Reshaping a nanobody against a bacterial acetyltransferase

The target is [ribosomal protein bS18]-alanine N-acetyltransferase from Alteromonadaceae, and the binder is a nanobody, numbered sequentially along its chain.

Target sequence: MHIQLVSDTSCKRALAQAHGIHEASQFKPWSFATFADCTTAPYFGALAIKDDQVVGYALVLEVVDEATLMDIAVDKRCRQEGIGRALVEYVKQHAQHNKMTSMWLEVRASNIGAINLYEHTGFEHIEVRKGYYQTANGKEDAQIMKASL

Starting binder: EVQLQASGGGLVQAGGSLRLSCAASGRTVFIYITAWFRQAPGKEREFVTAIDAAGTRTSYTDSVKGRFTISRDNAKNTVYLEMNSLKPEDTAVYYCATSRGFNWDLAGEEDFYDYWGQGTQVTVSS

Modelled complex:
């Protein structure tokens, strides 16, 4: 398994595979066009590749000196293999090289696995936003987290 | 949290121009889409235009296409609306709004936006 930055030479098939993971992970998924736009400046995308297949991705926005981890997902068949951690570490290092001083994220309060991952990769809790996420049964809180880079 | 200050409104004759500003302050890192809406007297608030965080995607309601231009300056956390060839029917309170959601497919929907400015009055006289 290796991680690569989305670039001009990245094939549309790889982006389509990443978008497929996004669609499987989201209650209201983004269109492919919107997803692909998040891989070009001032955004960047990272793809996790295993056996020539995209098994995960991360999308980051960089504005001035602050980065935001906008979206991250791992193929459910490949979870608990350290892919999520590798993606987070990669995008933190890339943002740091681009002179970002912090990385922010929002995560569903019920997503304990992701919160644990972020805590172990240097993210700290900042605040809770009540009722931010839409669910099938109403609304769910968002946890705001920040890492220094 | 996020505070939006809309400014630049005023009285102008038909055919004239105005430039509106929407300055964001507070925790602006999660502002992905910014839009202008307007509300004329006695009417419902309506979508005018939107811009994404990158400034690469824009959308306009049909009645303003070719006359209005949305832009952004991320170093100043400010979105601009350049309004040209103004018509009396453009008279309204103009509100800027921001969303923490990134789904561009929803950019025209009022309920998509989380934070709203107080509005700025634009009056176009005939």

The site spans a sheet surface carrying target Leu61, Met70 and Trp104, the neighbouring Trp30 and Tyr132, and charged residues including Asp37, Glu66, Glu127 and Arg129. All structures and binding effects here are calculated, and none is measured. Each mutant is made from, and compared with, the best binder so far, called the working design.

The first mutation is V29R, in CDR1. Val29 rests against target Glu66 and Trp104, and its backbone hydrogen-bonds to target Thr68. The V29R form is predicted to grip the target more tightly. Arginine still lies against the tryptophan and, although the backbone bond goes, forms a salt bridge with Glu66. Pairing with that acid probably explains the gain, and V29R enters the working design.

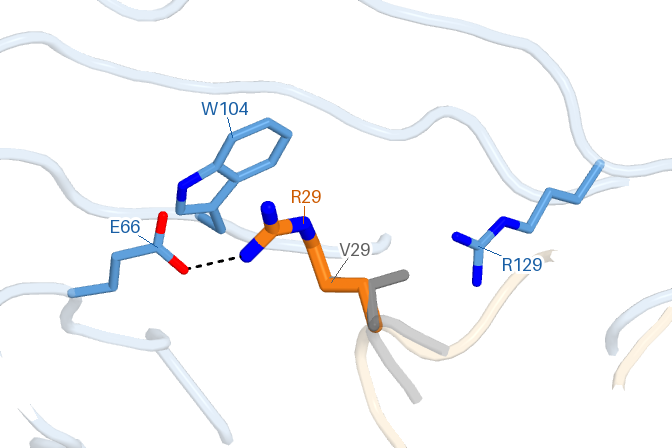
V29R by target Glu66, Trp104 and Arg129, with the old side chain gray (overlaid on the new pose), the new one orange and target residues blue. Here and below, any dashes link polar atoms that lie close in one sampled model; the text counts only contacts that most of the models share.

Next comes F30L+R57K. Phe30 in CDR1 sits among target Thr68, Trp104, Leu105, Glu106 and Ile144, while Arg57 in CDR2 leans on target Asp37. As I read the prediction, the pair is a non-event for binding. Leucine reaches only Glu106 and Ile144, and lysine moves to target Tyr43. New contacts elsewhere, including binder Tyr32 against target Thr68, may compensate. Neither mutation is kept.

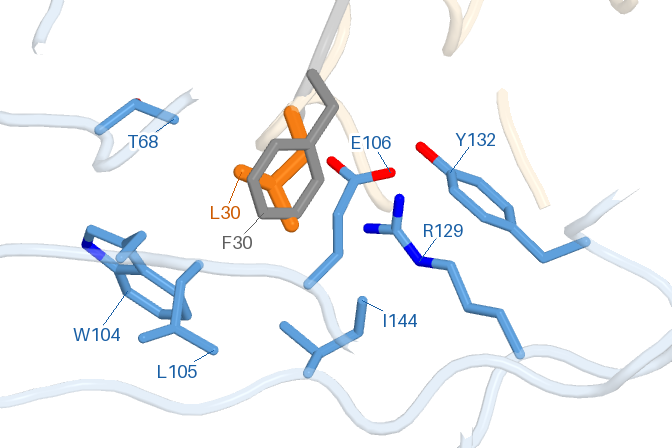
F30L with target Thr68, Trp104, Leu105, Glu106, Arg129, Tyr132 and Ile144.

In A54G+R100T, the CDR2 alanine touches target Pro42, and the CDR3 arginine lies on target Tyr132 and hydrogen-bonds to its backbone. If both mutations are made, binding is likely to be comparable. Glycine only grazes the target, and threonine keeps the tyrosine contact without the bond. The effects could be small or could cancel, and the working design stands.

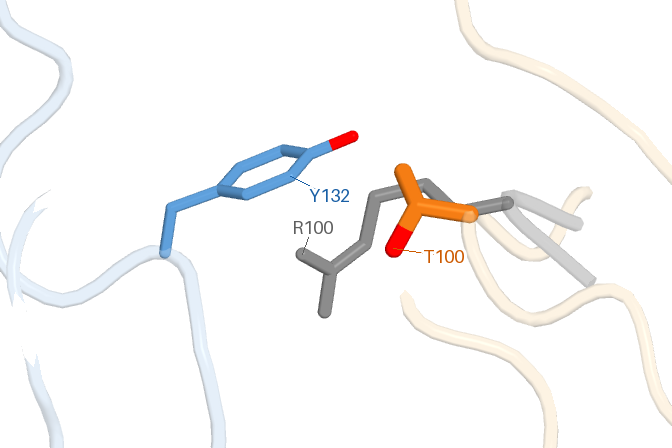
R100T beside target Tyr132.

L106Y alters a CDR3 leucine that has no lasting contact with the target. Predicted binding is tentatively unchanged. The tyrosine just brushes target Lys28, apparently too peripheral a contact to matter, so leucine stays.

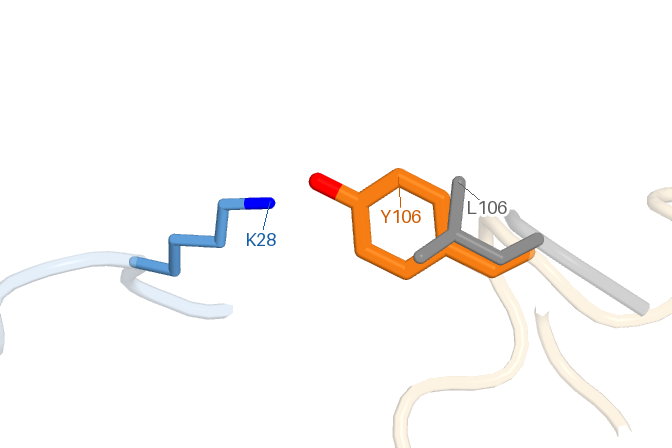
L106Y near target Lys28, with the old binder overlaid on the new pose.

R27K+F102M changes both CDR1 and CDR3. Arg27 forms a salt bridge with target Glu127 while lying against the like-charged target Arg129, and Phe102 nestles against target Trp30, Cys38 and Met70. This form is expected to grip the target just as tightly. Lysine preserves the bridge, and methionine retains Trp30 and Met70. Each seems an adequate substitute, but neither is adopted.

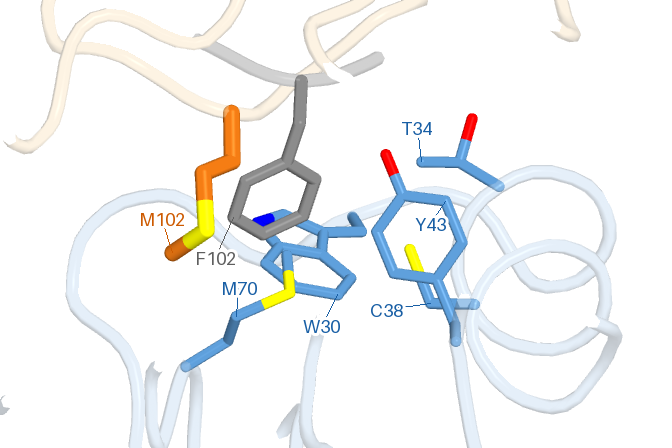
F102M among target Trp30, Thr34, Cys38, Tyr43 and Met70.

R29I+F102H replaces the arginine paired with target Glu66 and the phenylalanine beside target Trp30, Cys38 and Met70. On my reading of the model, this is a loss for binding. Isoleucine hardly reaches Glu66, and histidine loses Cys38. The whole binder shifts, breaking the bridge from its Arg27 and pulling its Phe30 off target Thr68 and Leu105. Either mutation could be responsible, and both are discarded.

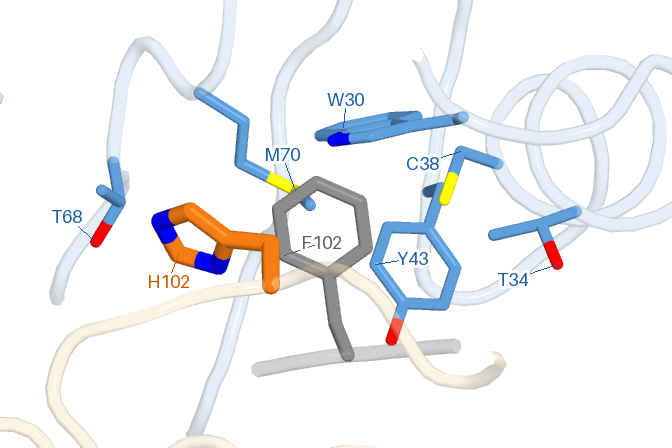
F102H with target Trp30, Thr34, Cys38, Tyr43, Thr68 and Met70.

A54G alone removes the methyl group that touches target Pro42. With this mutation, binding is likely to be better. Glycine makes only glancing contact with target Pro42 and Tyr43. Binder Asn103 and Asp105 engage target Trp30 and Ser31, but they also do so in mutants that bring no gain, so the contacts leave the result unexplained. Glycine's backbone freedom may help CDR2 settle. A54G is kept, and its success hints that R100T offset it earlier.

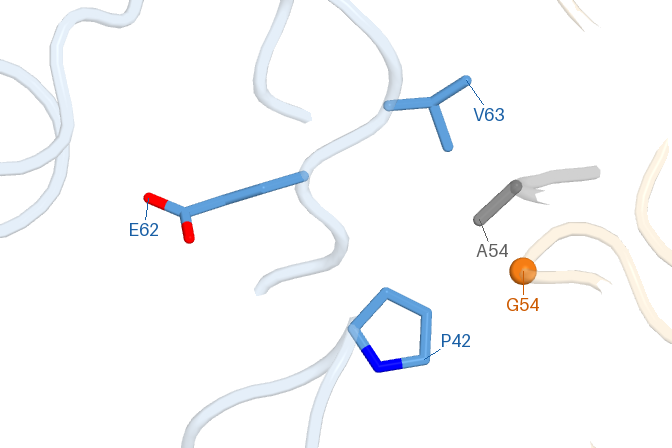
A54G near target Pro42, Glu62 and Val63.

R27K now appears by itself, replacing the arginine that bridges to target Glu127 beside target Arg129. Computed binding looks unchanged. Lysine keeps the bridge and avoids Arg129, yet escaping the like charge brings no evident benefit. Arginine remains.

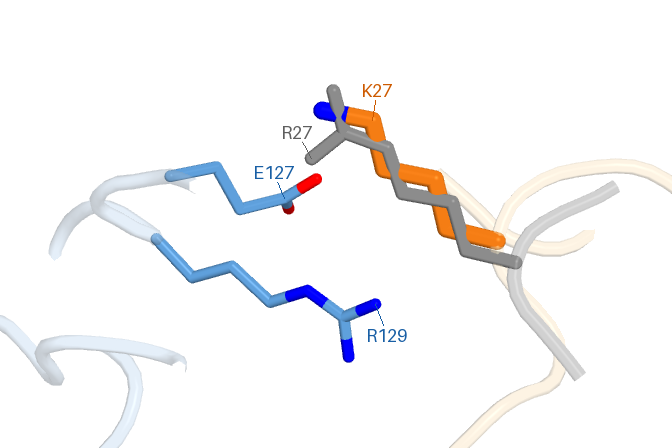
R27K with target Glu127 and Arg129.

R29I alone exchanges the arginine that meets target Glu66 and Trp104 for a branched hydrocarbon. The R29I form is predicted to grip the target less tightly. Isoleucine touches both residues but cannot form a salt bridge. Since valine is also inferior here, charge appears to matter more than hydrophobic contact, and Arg29 is retained.

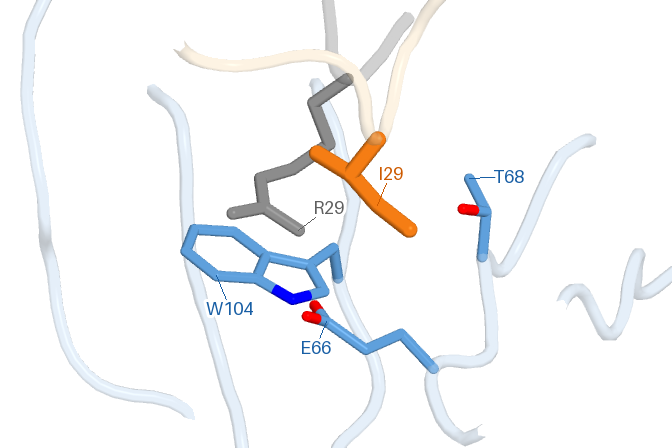
R29I with target Glu66, Thr68 and Trp104.

G101E+F102S changes adjacent CDR3 residues. Gly101 has no settled partner, while Phe102 lies against target Trp30 and Met70. I read the modelled result as a gain for binding. The contacts do not show why: glutamate finds no steady partner either, and serine merely skims target Trp30, Thr34 and Met70. A change in the loop's preferred shape is possible, but neither mutation can be credited separately. Both join the working design.

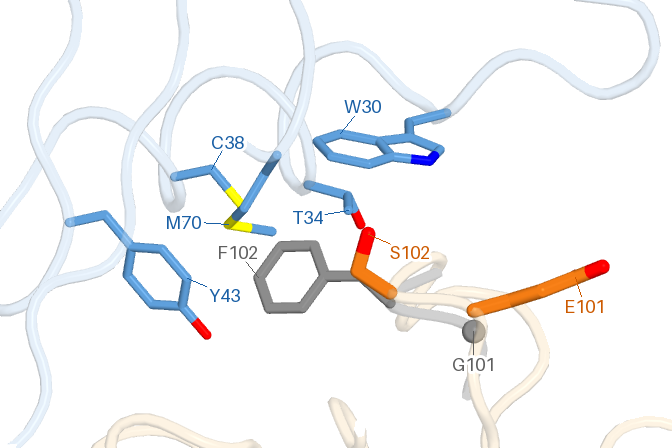
G101E+F102S with target Trp30, Thr34, Cys38, Tyr43 and Met70.

D105Y replaces a CDR3 aspartate that hydrogen-bonds to target Thr34 and to both the side chain and backbone of target Ser31. If it is made, binding is likely to be much poorer. No reliable bound arrangement emerges, so new contacts cannot be described. A compact carboxylate suits these closely spaced hydrogen-bond donors, and a bulky ring probably can neither satisfy them nor fit. Asp105 stays.

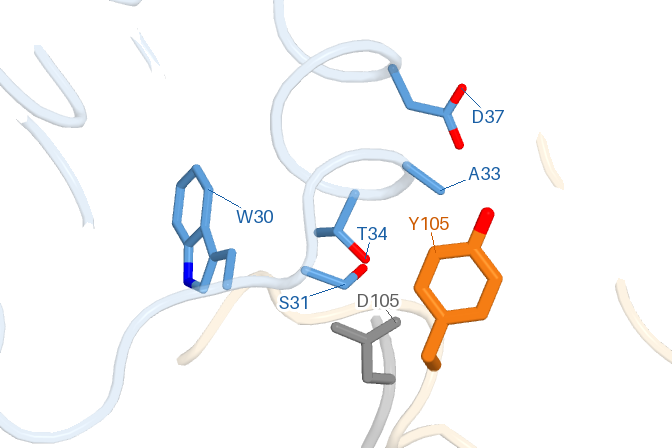
D105Y with target Trp30, Ser31, Ala33, Thr34 and Asp37.

S102Y puts a ring where serine only lightly meets target Trp30, Thr34 and Met70. Predicted binding is, tentatively, improved. Tyrosine fits against target Trp30, Cys38 and Met70, and its backbone hydrogen-bonds to Trp30. Refilling this hydrophobic patch plausibly helps, although the earlier gain on losing phenylalanine warns that size is not the whole story. Tyr102 is carried forward.

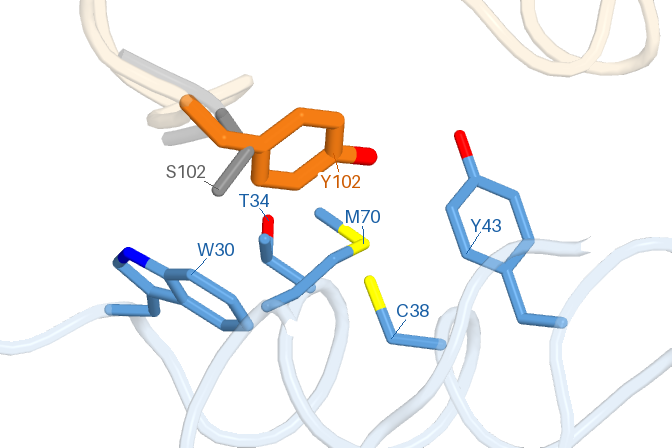
S102Y among target Trp30, Thr34, Cys38, Tyr43 and Met70.

R27I removes the positive charge that pairs with target Glu127 near target Arg129. This form is expected to hold the target about as tightly. Isoleucine scarcely touches either residue. Attraction and repulsion may roughly cancel here, making the salt bridge dispensable. The working design is unaltered.

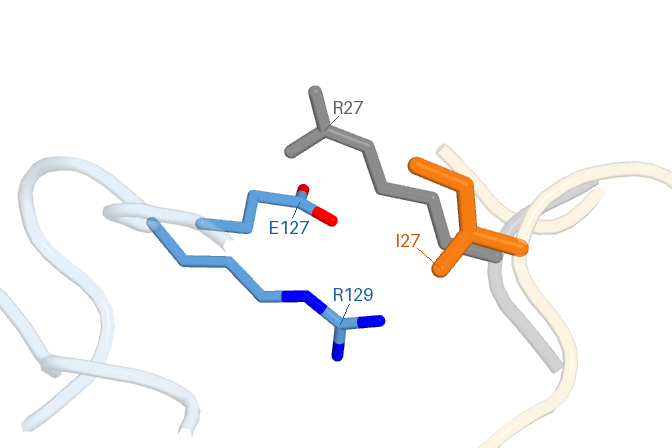
R27I beside target Glu127 and Arg129.

R100W+Y102D replaces the arginine bonded to the backbone of target Tyr132 and the tyrosine covering target Trp30, Cys38 and Met70. The way I see the prediction, this is a large loss for binding. Tryptophan lies on target Arg129 and Tyr132, bonding to the latter through its own backbone. Aspartate keeps Met70 and hydrogen-bonds to target Tyr43, while binder Asp52 loses its bond to that residue. A charge in a hydrophobic patch is a likely cost, though the tryptophan may share the blame. Both are dropped.

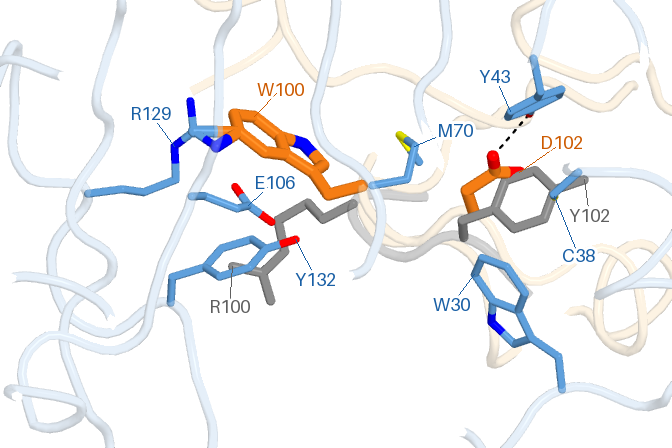
R100W+Y102D with target Trp30, Cys38, Tyr43, Met70, Glu106, Arg129 and Tyr132.

D52N+A53K lies in CDR2, where Asp52 hydrogen-bonds to target Tyr43 and Ala53 only just reaches target Tyr43, Leu61 and Val63. If both are made, binding is likely to be better. Asparagine keeps the bond, and lysine's long chain lies across Leu61 and Val63. Binder Thr56 also gains a hydrogen bond to target Asp37 and rests on Tyr43. Fuller packing and a more positive loop near Asp37 may both contribute, and the pair is adopted together.

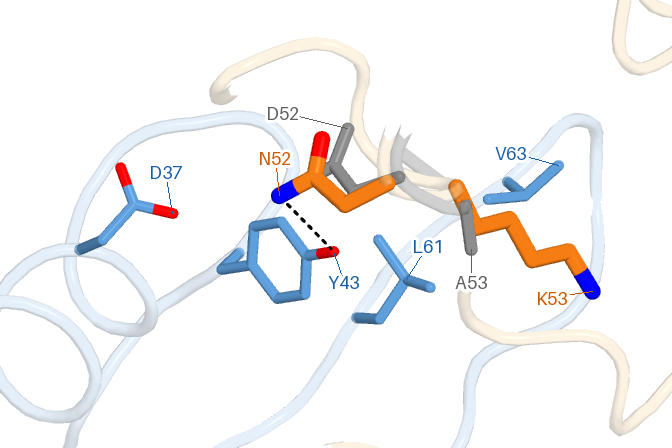
D52N+A53K with target Asp37, Tyr43, Leu61 and Val63.

R27K is tried in this new background, where Arg27 still lies against target Arg129 and bridges to target Glu127. Modelled binding appears unchanged. Lysine reproduces both contacts, again suggesting a tolerant position, and arginine is left in place.

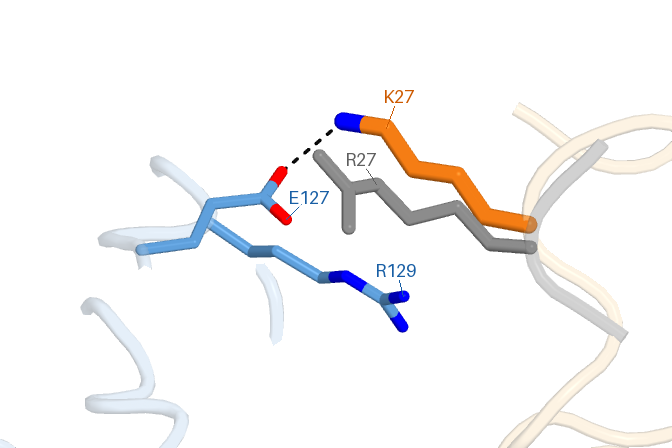
R27K next to target Glu127 and Arg129.

In R100T+L106Y, the arginine lies on target Tyr132 and bonds to its backbone, close to target Lys139, while the leucine has no steady partner. This form is predicted to grip the target less tightly. Threonine bonds to Tyr132 through its own backbone but loses the packing, and the new tyrosine meets target Lys28. Binder Glu101 gains a salt bridge to Lys28, but binder Tyr32, Asn52 and Thr56 lose hydrogen bonds. Since L106Y alone was neutral in an earlier background, suspicion falls on R100T, without proof. Neither is kept.

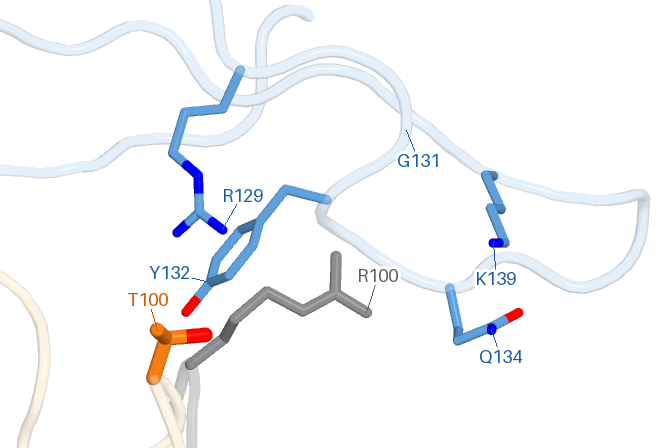
R100T with target Arg129, Gly131, Tyr132, Gln134 and Lys139.

The best design overall carries V29R+D52N+A53K+A54G+G101E+F102Y. It is predicted to bind far better than the starting nanobody, with a confidently modelled interface.

Final binder: EVQLQASGGGLVQAGGSLRLSCAASGRTRFIYITAWFRQAPGKEREFVTAINKGGTRTSYTDSVKGRFTISRDNAKNTVYLEMNSLKPEDTAVYYCATSREYNWDLAGEEDFYDYWGQGTQVTVSS

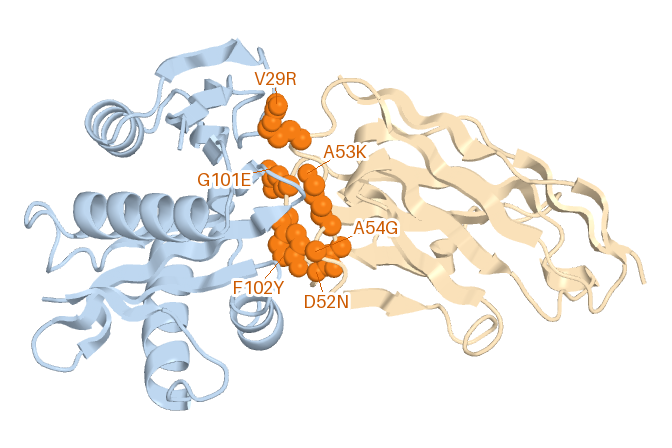
The final complex, with the target pale blue, the binder pale orange and side chains that differ from the start as orange spheres.

For this target, the predictions favor arginine at binder position 29, paired with target Glu66, and aspartate at 105, bonded to target Ser31 and Thr34. They favor tyrosine at 102 over target Trp30, Cys38 and Met70, with Glu101 beside it in an unexplained role. In CDR2 they favor glycine at 54, together with Asn52 bonding to target Tyr43 and Lys53 reaching target Leu61 and Val63. Arg100 seems worth keeping on target Tyr132, although it is never varied alone. Phe30 packs broadly around target Trp104 and Ile144, yet leucine passes there alongside R57K, and position 27 accepts lysine or isoleucine. The predictions argue against a branched hydrocarbon at 29, a bulky ring at 105, and aspartate at 102 combined with tryptophan at 100.